Editing a nanobody against GpW

The target was the GpW protein from Burkholderiales, possibly a single domain of it.

Target sequence: MAGITLQQAQAQLDAWLAASAATATGQEYAIGTRKLRRADAAEIRQQIIFWQKQVALLSATPRSGPRGMRISYGVPR

Starting nanobody, numbered sequentially along the chain: QVQLVESGGGLVQAGGSLRLSCAASGRISDIRTIGWYRQAPGKQRELVAAIFSSGVELYGDFVKGRFTISRGNAKNTVYLQMNSLSVEDTAVYYCAAELPTEDYGVRLGPDGFDYWGQGTQVTVSS

Folding the sequences together gives this model.
């Protein structure tokens, strides 16, 4: 992940979020050469979590206080 | 606060095209997603298309390549180009905007959008 910009990480997060929305209704969604389907839901969730962390790490504004950032998808960190 | 104003609706013959515009104003720097929804009489609002701030696009199943969402030069305007229209496309079309929240879950149903325009009527005559 070295060399990834905030803009690149945000685009990846958005793509996996769109995949989650599309596959939830039974559609396929393409990311690059990969076609994702409802059966890929666990991987889609893992990718969303990963890219949310990358976006947080690449943010120019650190969270105040000593605690790290939280992911609020309802998925524990 | 965000205000959304749709334009470009109207009457069109089947097979024709329309281009809808959505102009956003106010606190627009925080918008994550702008989308188009439609509602025909007696039906629920359904997603037509959405575009994320990154440029990622999403379309409803029924679109089947006929519609294209795009963002204008300034990121405060979003367009929906609608081609090959049929009578089943007759509906009120709404622009909607989603702001980031602590819950980053994908909520592209109507409940997931924070701001809505007044709607613009599209009527397709047979």
């Amino acid at each position: 992940m070295a060399g990834i910009t905030l803009q690149q990480a945000q685009a990846q997060l958005d793509a996996w979020l769109a995949a989650s929305a599309a596959t939830a209704t039974g559609q396929e969604y393409a990311i690059g050469t990969r076609k994702l389907r409802r059966a890929d839901a666990a991987e889609i969730r893992q990718q969303i979590i990963f890219w949310q962390k990358q976006v947080a790490l690449l943010s120019a504004t650190p969270r105040s206080g000593p605690r790290g950032m939280r992911i609020s998808y309802g998925v524990p960190r | 606060q965000v205000q959304l104003v749709e334009s470009g609706g109207g009457l069109v013959q089947a097979g024709g095209s329309l281009r809808l515009s959505c102009a956003a104003s106010g606190r627009i720097s925080d918008i994550r997603t702008i989308g188009w929804y439609r509602q025909a009489p007696g039906k629920q609002r359904e997603l037509v298309a959405a575009i994320f701030s990154s440029g990622v696009e999403l379309y409803g199943d029924f679109v089947k390549g006929r519609f294209t969402i795009s963002r204008g030069n300034a990121k405060n305007t979003v367009y929906l180009q609608m081609n090959s229209l049929s009578v089943e496309d007759t509906a009120v079309y709404y622009c909607a905007a989603e702001l980031p929240t602590e819950d980053y879950g994908v909520r592209l149903g109507p409940d997931g959008f924070d701001y809505w325009g007044q709607g613009t009527q599209v009527t397709v005559s047979s």

Every structure, gain, loss and unchanged result below was computed rather than measured.

1. Relative to the starting design, the first reference, F52R was predicted to weaken the association greatly. The binder's Phe52, in CDR2, had rested against Asp14, Leu17 and Ala18 of a target helix. With arginine, no reliable binding arrangement emerged, suggesting that a flexible, charged side chain suited this partly nonpolar patch poorly.

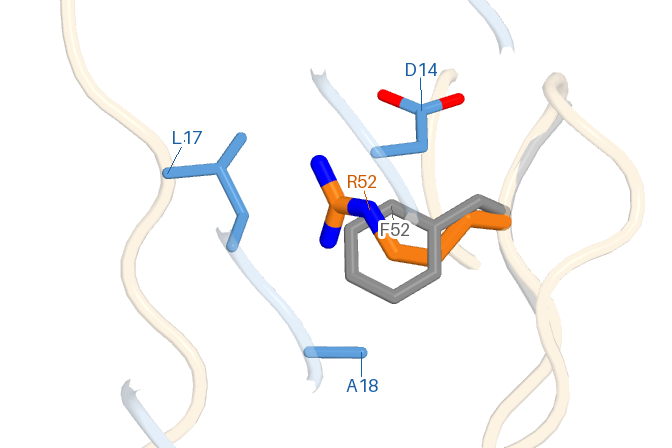
F52R overlaid on the earlier pose, with the old side chain gray, the new one orange, and target Asp14, Leu17 and Ala18 blue. Only one of the repeated predictions is pictured each time, with dashes for its possible hydrogen bonds; the text goes by what most predictions agree on, which may be fewer bonds.

2. The modelled effect of S54I on binding was strongly unfavorable. Ser54 in CDR2 had touched target Ala11 and Asp14 and hydrogen-bonded to the latter. Isoleucine is bulkier and has no hydroxyl, either of which could explain why the mutant could not be placed with confidence.

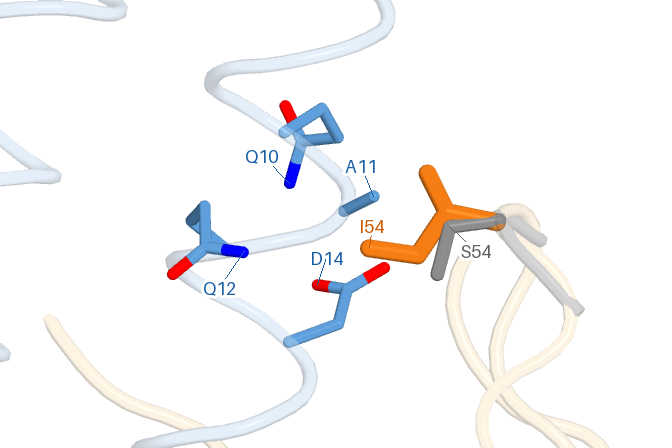
S54I overlaid on the earlier pose, beside target Gln10, Ala11 and Asp14.

3. S53R/S54D/Y104I/G105V seemed to hurt predicted binding badly. In the binder, Ser53 had grazed target Asp14, CDR3's Tyr104 had leaned on target Gln52, and Gly105 had lacked a lasting contact. No convincing complex remained. An aspartate at binder position 54 may have repelled target Asp14, but no single edit could be blamed.

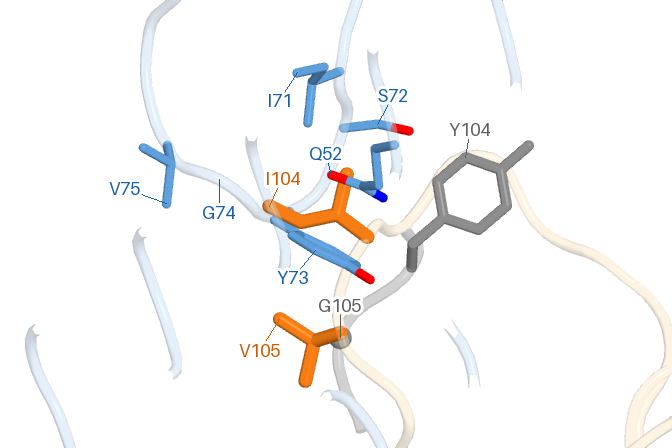
Y104I/G105V overlaid on the earlier pose, with target Gln52 and Ile71 through Val75.

4. S54Y was predicted to weaken binding sharply. Tyrosine kept a hydroxyl but carried it on a large ring, and the mutant found no dependable pose. Together with the isoleucine result, this suggested that the site beside target Ala11 and Asp14 required a small hydrogen-bond donor.

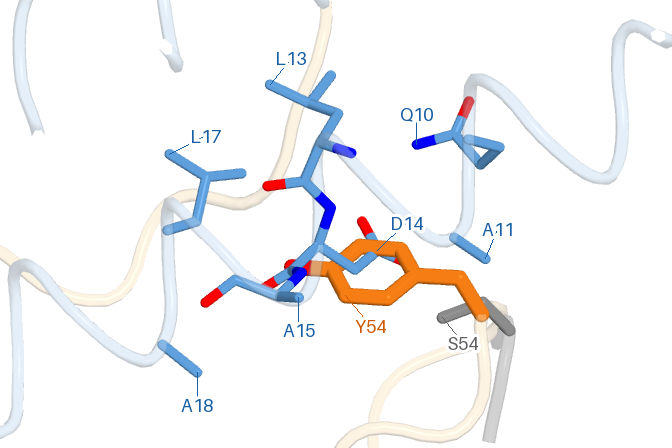
S54Y overlaid on the earlier pose, near target Ala11, Asp14 and Ala15.

5. The F52V mutant's computed affinity sank far below that of the reference. Valine preserved the nonpolar character of the binder's Phe52, yet gave no trustworthy complex. Hydrophobicity alone therefore seemed insufficient: covering target Asp14, Leu17 and Ala18 probably took the reach and flat face of the ring.

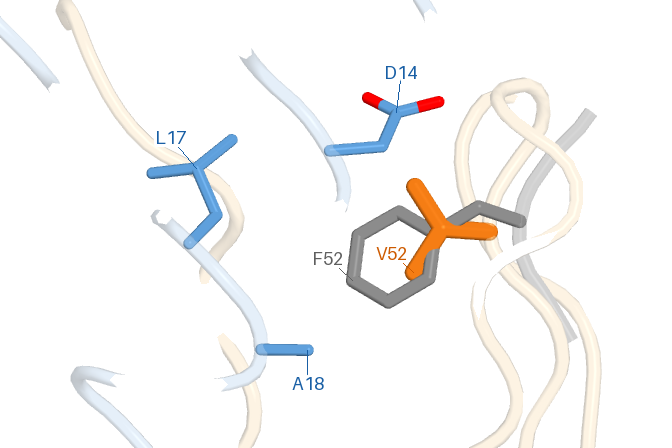
F52V overlaid on the earlier pose, with target Asp14, Leu17 and Ala18.

6. Relative to the reference, E98R strengthened the modelled association. Glu98 in CDR3 had made no persistent contact, whereas arginine brushed target Asp14 and Leu17, and CDR1's Arg32 now lay against target Gln10. Replacing a negative charge with a positive one near the target's Asp14 plausibly helped. This mutant became the reference.

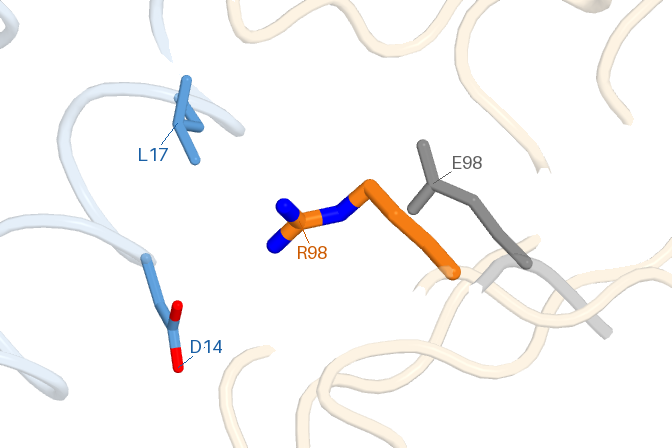
E98R with target Asp14 and Leu17.

7. For binding to the target, E57H was computed to be favorable. Both glutamate and histidine at this CDR2 position made a backbone hydrogen bond to target Tyr29, so the contacts did not explain the gain. The edit was carried forward with E98R.

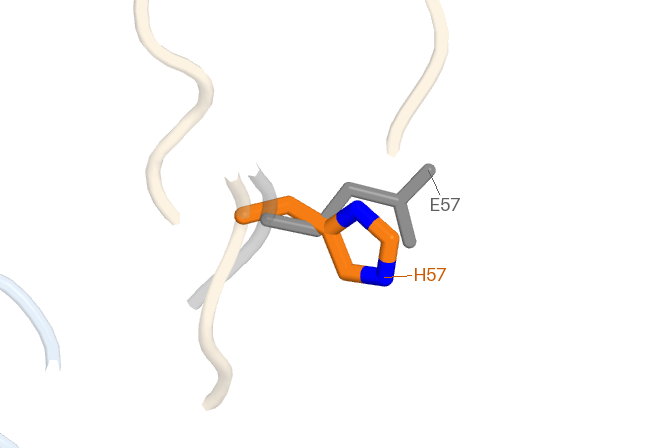
E57H, with no target residue near enough to be drawn.

8. R32F appeared very damaging to predicted binding. In the reference, the binder's Arg32 lay against target Gln10 and formed a salt bridge with target Asp14. Phenylalanine offered neither charge nor a side-chain hydrogen-bond donor, a likely reason that no reliable pose was found.

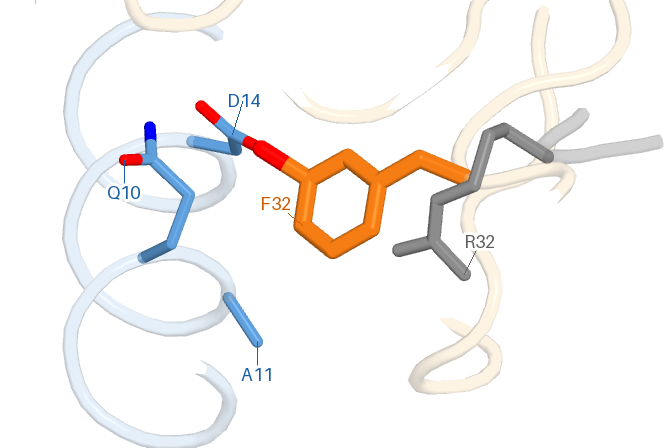
R32F with target Gln10, Ala11 and Asp14.

9. R32Y/H57E/L58V/Y104F was predicted to weaken binding greatly. The binder shifted, its Tyr32 replacing the salt bridge to target Asp14 with a hydrogen bond, and its residue 57 losing the bond to target Tyr29. Its Val58 touched target Ala18 and Tyr29 instead of Ala18 and Ala21, while its Phe104 stayed on target Gln52 but traded Ile49 and Lys53 for Leu13 and Leu17. Other CDR2 contacts with target Ala11, Ala15 and Gln27 disappeared, and new ones from the binder's Leu47 apparently did not compensate. The loss could not be assigned to one edit.

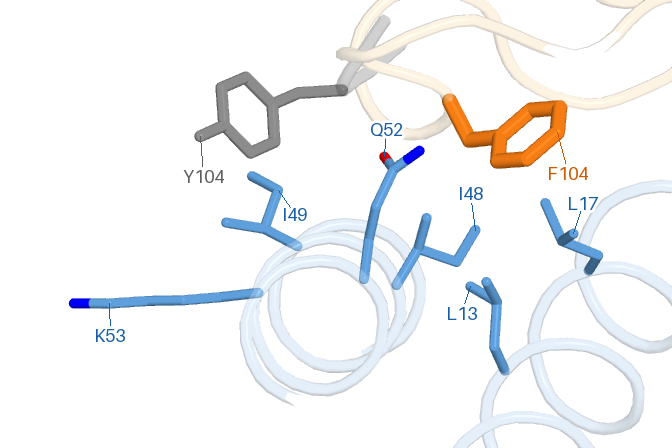
Y104F among target Leu13, Leu17, Ile49, Gln52 and Lys53.

10. With R32Y alone, expected affinity fell below that of the reference. The tyrosine hydrogen-bonded to target Gln10 and Asp14, but the salt bridge was gone. The pose also moved, breaking the backbone bond from binder Thr101 to target Gln52 and parting binder Tyr104 from target Lys53. The hydroxyl's bonds may explain why tyrosine cost less than phenylalanine.

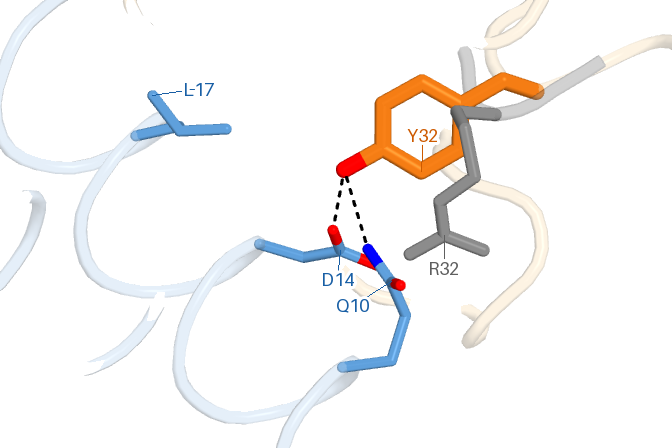
R32Y with target Gln10, Asp14 and Leu17.

11. Relative to the reference, D103G scarcely altered the predicted association. CDR3 residues 103 and 101 both lost their backbone hydrogen bonds to target Gln52, while the binder's Leu108 gained contact with target Leu17. Either those bonds contributed little or the new packing offset them. The edit was not kept.

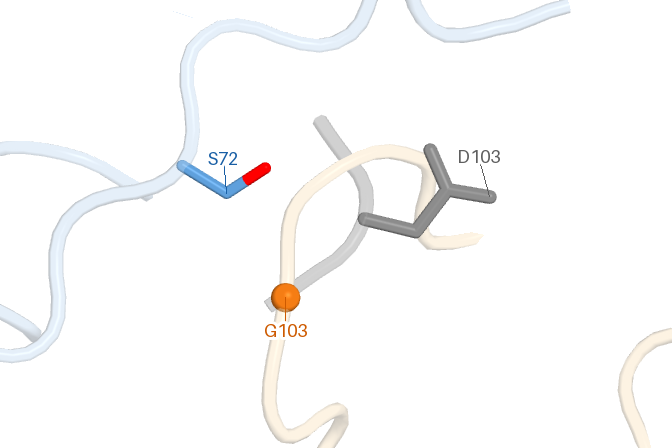
D103G near target Ser72, with the old binder overlaid on the new pose.

12. The computed effect of F52Y/S53D/Y104Q/L108V was strongly unfavorable. The edits added a hydroxyl to the binder's ring on target Asp14 and Leu17 and put an acid near that aspartate. They also replaced the CDR3 side chains that had covered target Ile49, Gln52, Lys53 and Ala21. No credible complex resulted, and the possible causes could not be separated.

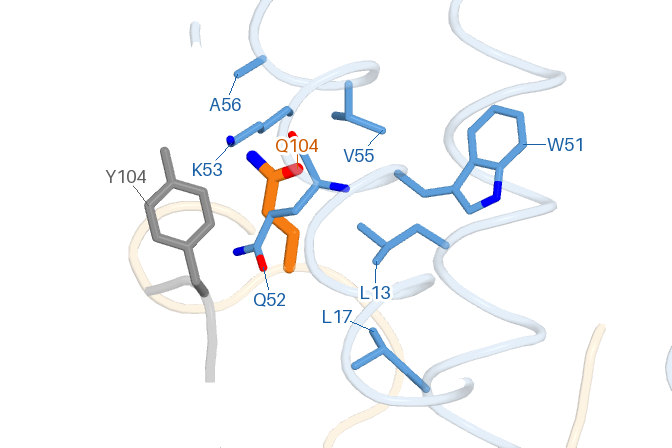
Y104Q overlaid on the earlier pose, near target Leu13, Leu17, Gln52 and Lys53.

13. R32Y/T33I/P100R/E102S seemed to help predicted binding. The binder's Tyr32 packed against and hydrogen-bonded to target Gln10 and Asp14. Its residue 33 still had no regular partner, its Arg100 newly grazed target Gln10, and its residue 102 gave up a faint contact with target Gln52. As the pose shifted, binder Thr101 lost its bond to target Gln52, and binder Tyr104 left target Ile49 and Lys53. Since R32Y alone had been unfavorable, one or more companion edits presumably made the difference, perhaps by making CDR3 more positive, though the contacts did not settle this. All four edits entered the reference.

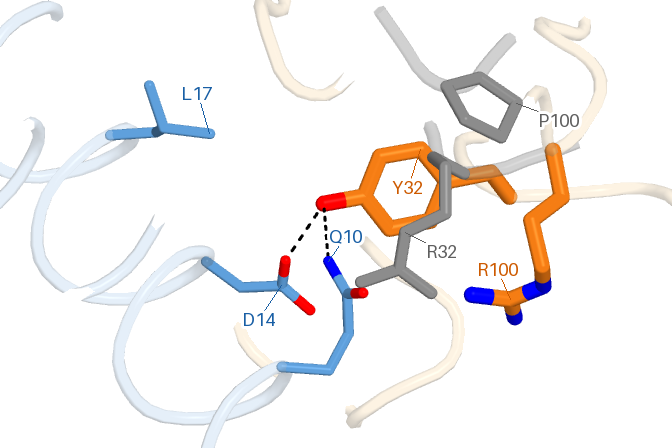
R32Y/P100R with target Gln10, Asp14 and Leu17.

14. The Y104P mutant's predicted affinity stayed about level with the reference. The binder's Tyr104 now only skimmed target Leu13, Gln52 and Val55, and proline made a backbone hydrogen bond to that glutamine instead. The aromatic ring seemed dispensable in this pose, but the edit was not adopted.

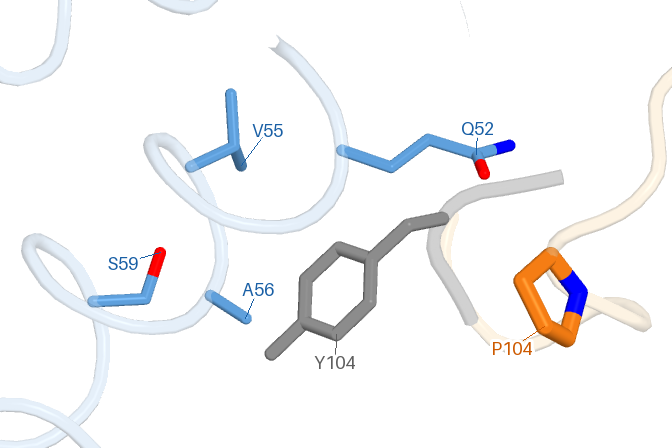
Y104P with target Gln52, Val55, Ala56 and Ser59.

15. Relative to the updated reference, F52R greatly weakened the modelled association. The binder's Phe52 had still rested on target Asp14 and Leu17, and arginine again left no dependable pose. The gains elsewhere had apparently not relieved the need for this ring.

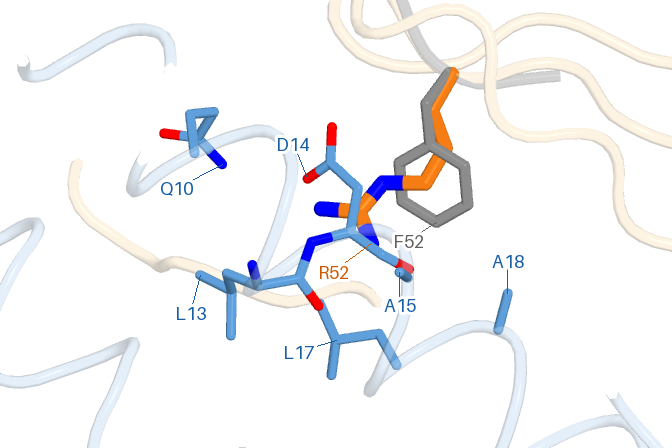
F52R overlaid on the earlier pose, near target Asp14, Leu17 and Ala18.

16. R100A was predicted to leave binding essentially unchanged. The pose shifted and the light contact between binder Arg100 and target Gln10 vanished, suggesting that the arginine side chain was not needed for the gain in mutant 13. The reference was retained.

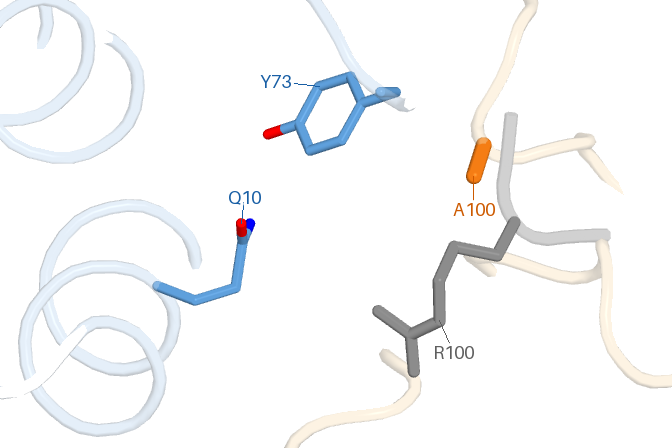
R100A with target Gln10 and Tyr73.

The best design was mutant 13, which carried R32Y/T33I/E57H/E98R/P100R/E102S and was predicted to bind far better than the start, with a confidently modelled interface.

Final sequence: QVQLVESGGGLVQAGGSLRLSCAASGRISDIYIIGWYRQAPGKQRELVAAIFSSGVHLYGDFVKGRFTISRGNAKNTVYLQMNSLSVEDTAVYYCAARLRTSDYGVRLGPDGFDYWGQGTQVTVSS

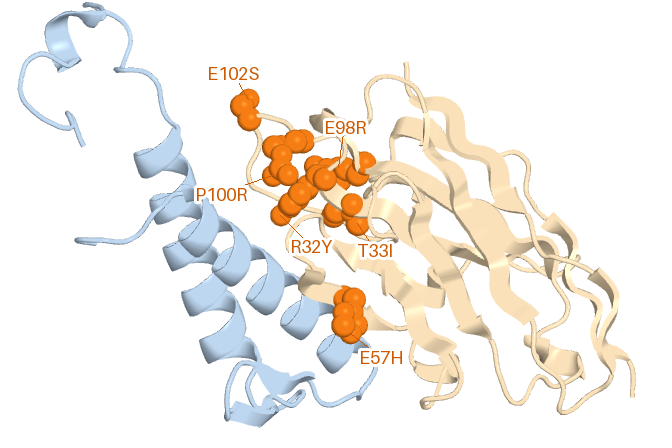
The final complex, with the target pale blue, the binder pale orange and side chains that differ from the start as orange spheres.

The predictions favored a binder centered on the target helix around Asp14. They preferred phenylalanine at binder position 52, against target Asp14 and Leu17, and a small hydrogen-bond donor, serine, at 54. Binder position 32 called for a polar partner for target Asp14: arginine, or tyrosine when accompanied by the other edits of mutant 13. Arginine at binder position 98 and histidine at 57 were each preferred to glutamate.

The binder's Val56 and Leu58 supplied nonpolar cover for target Ala15, Ala18 and Ala21. Its His57 and Tyr59 made backbone hydrogen bonds to target Tyr29 and Gln27, and its framework Asp61 lay against target Thr25 and Gln27. CDR3 positions 100, 103 and 104 each tolerated the one edit tried there in isolation. The changes to avoid, by these predictions, were a charged or smaller side chain at binder position 52, bulk at 54, and a purely nonpolar ring at 32.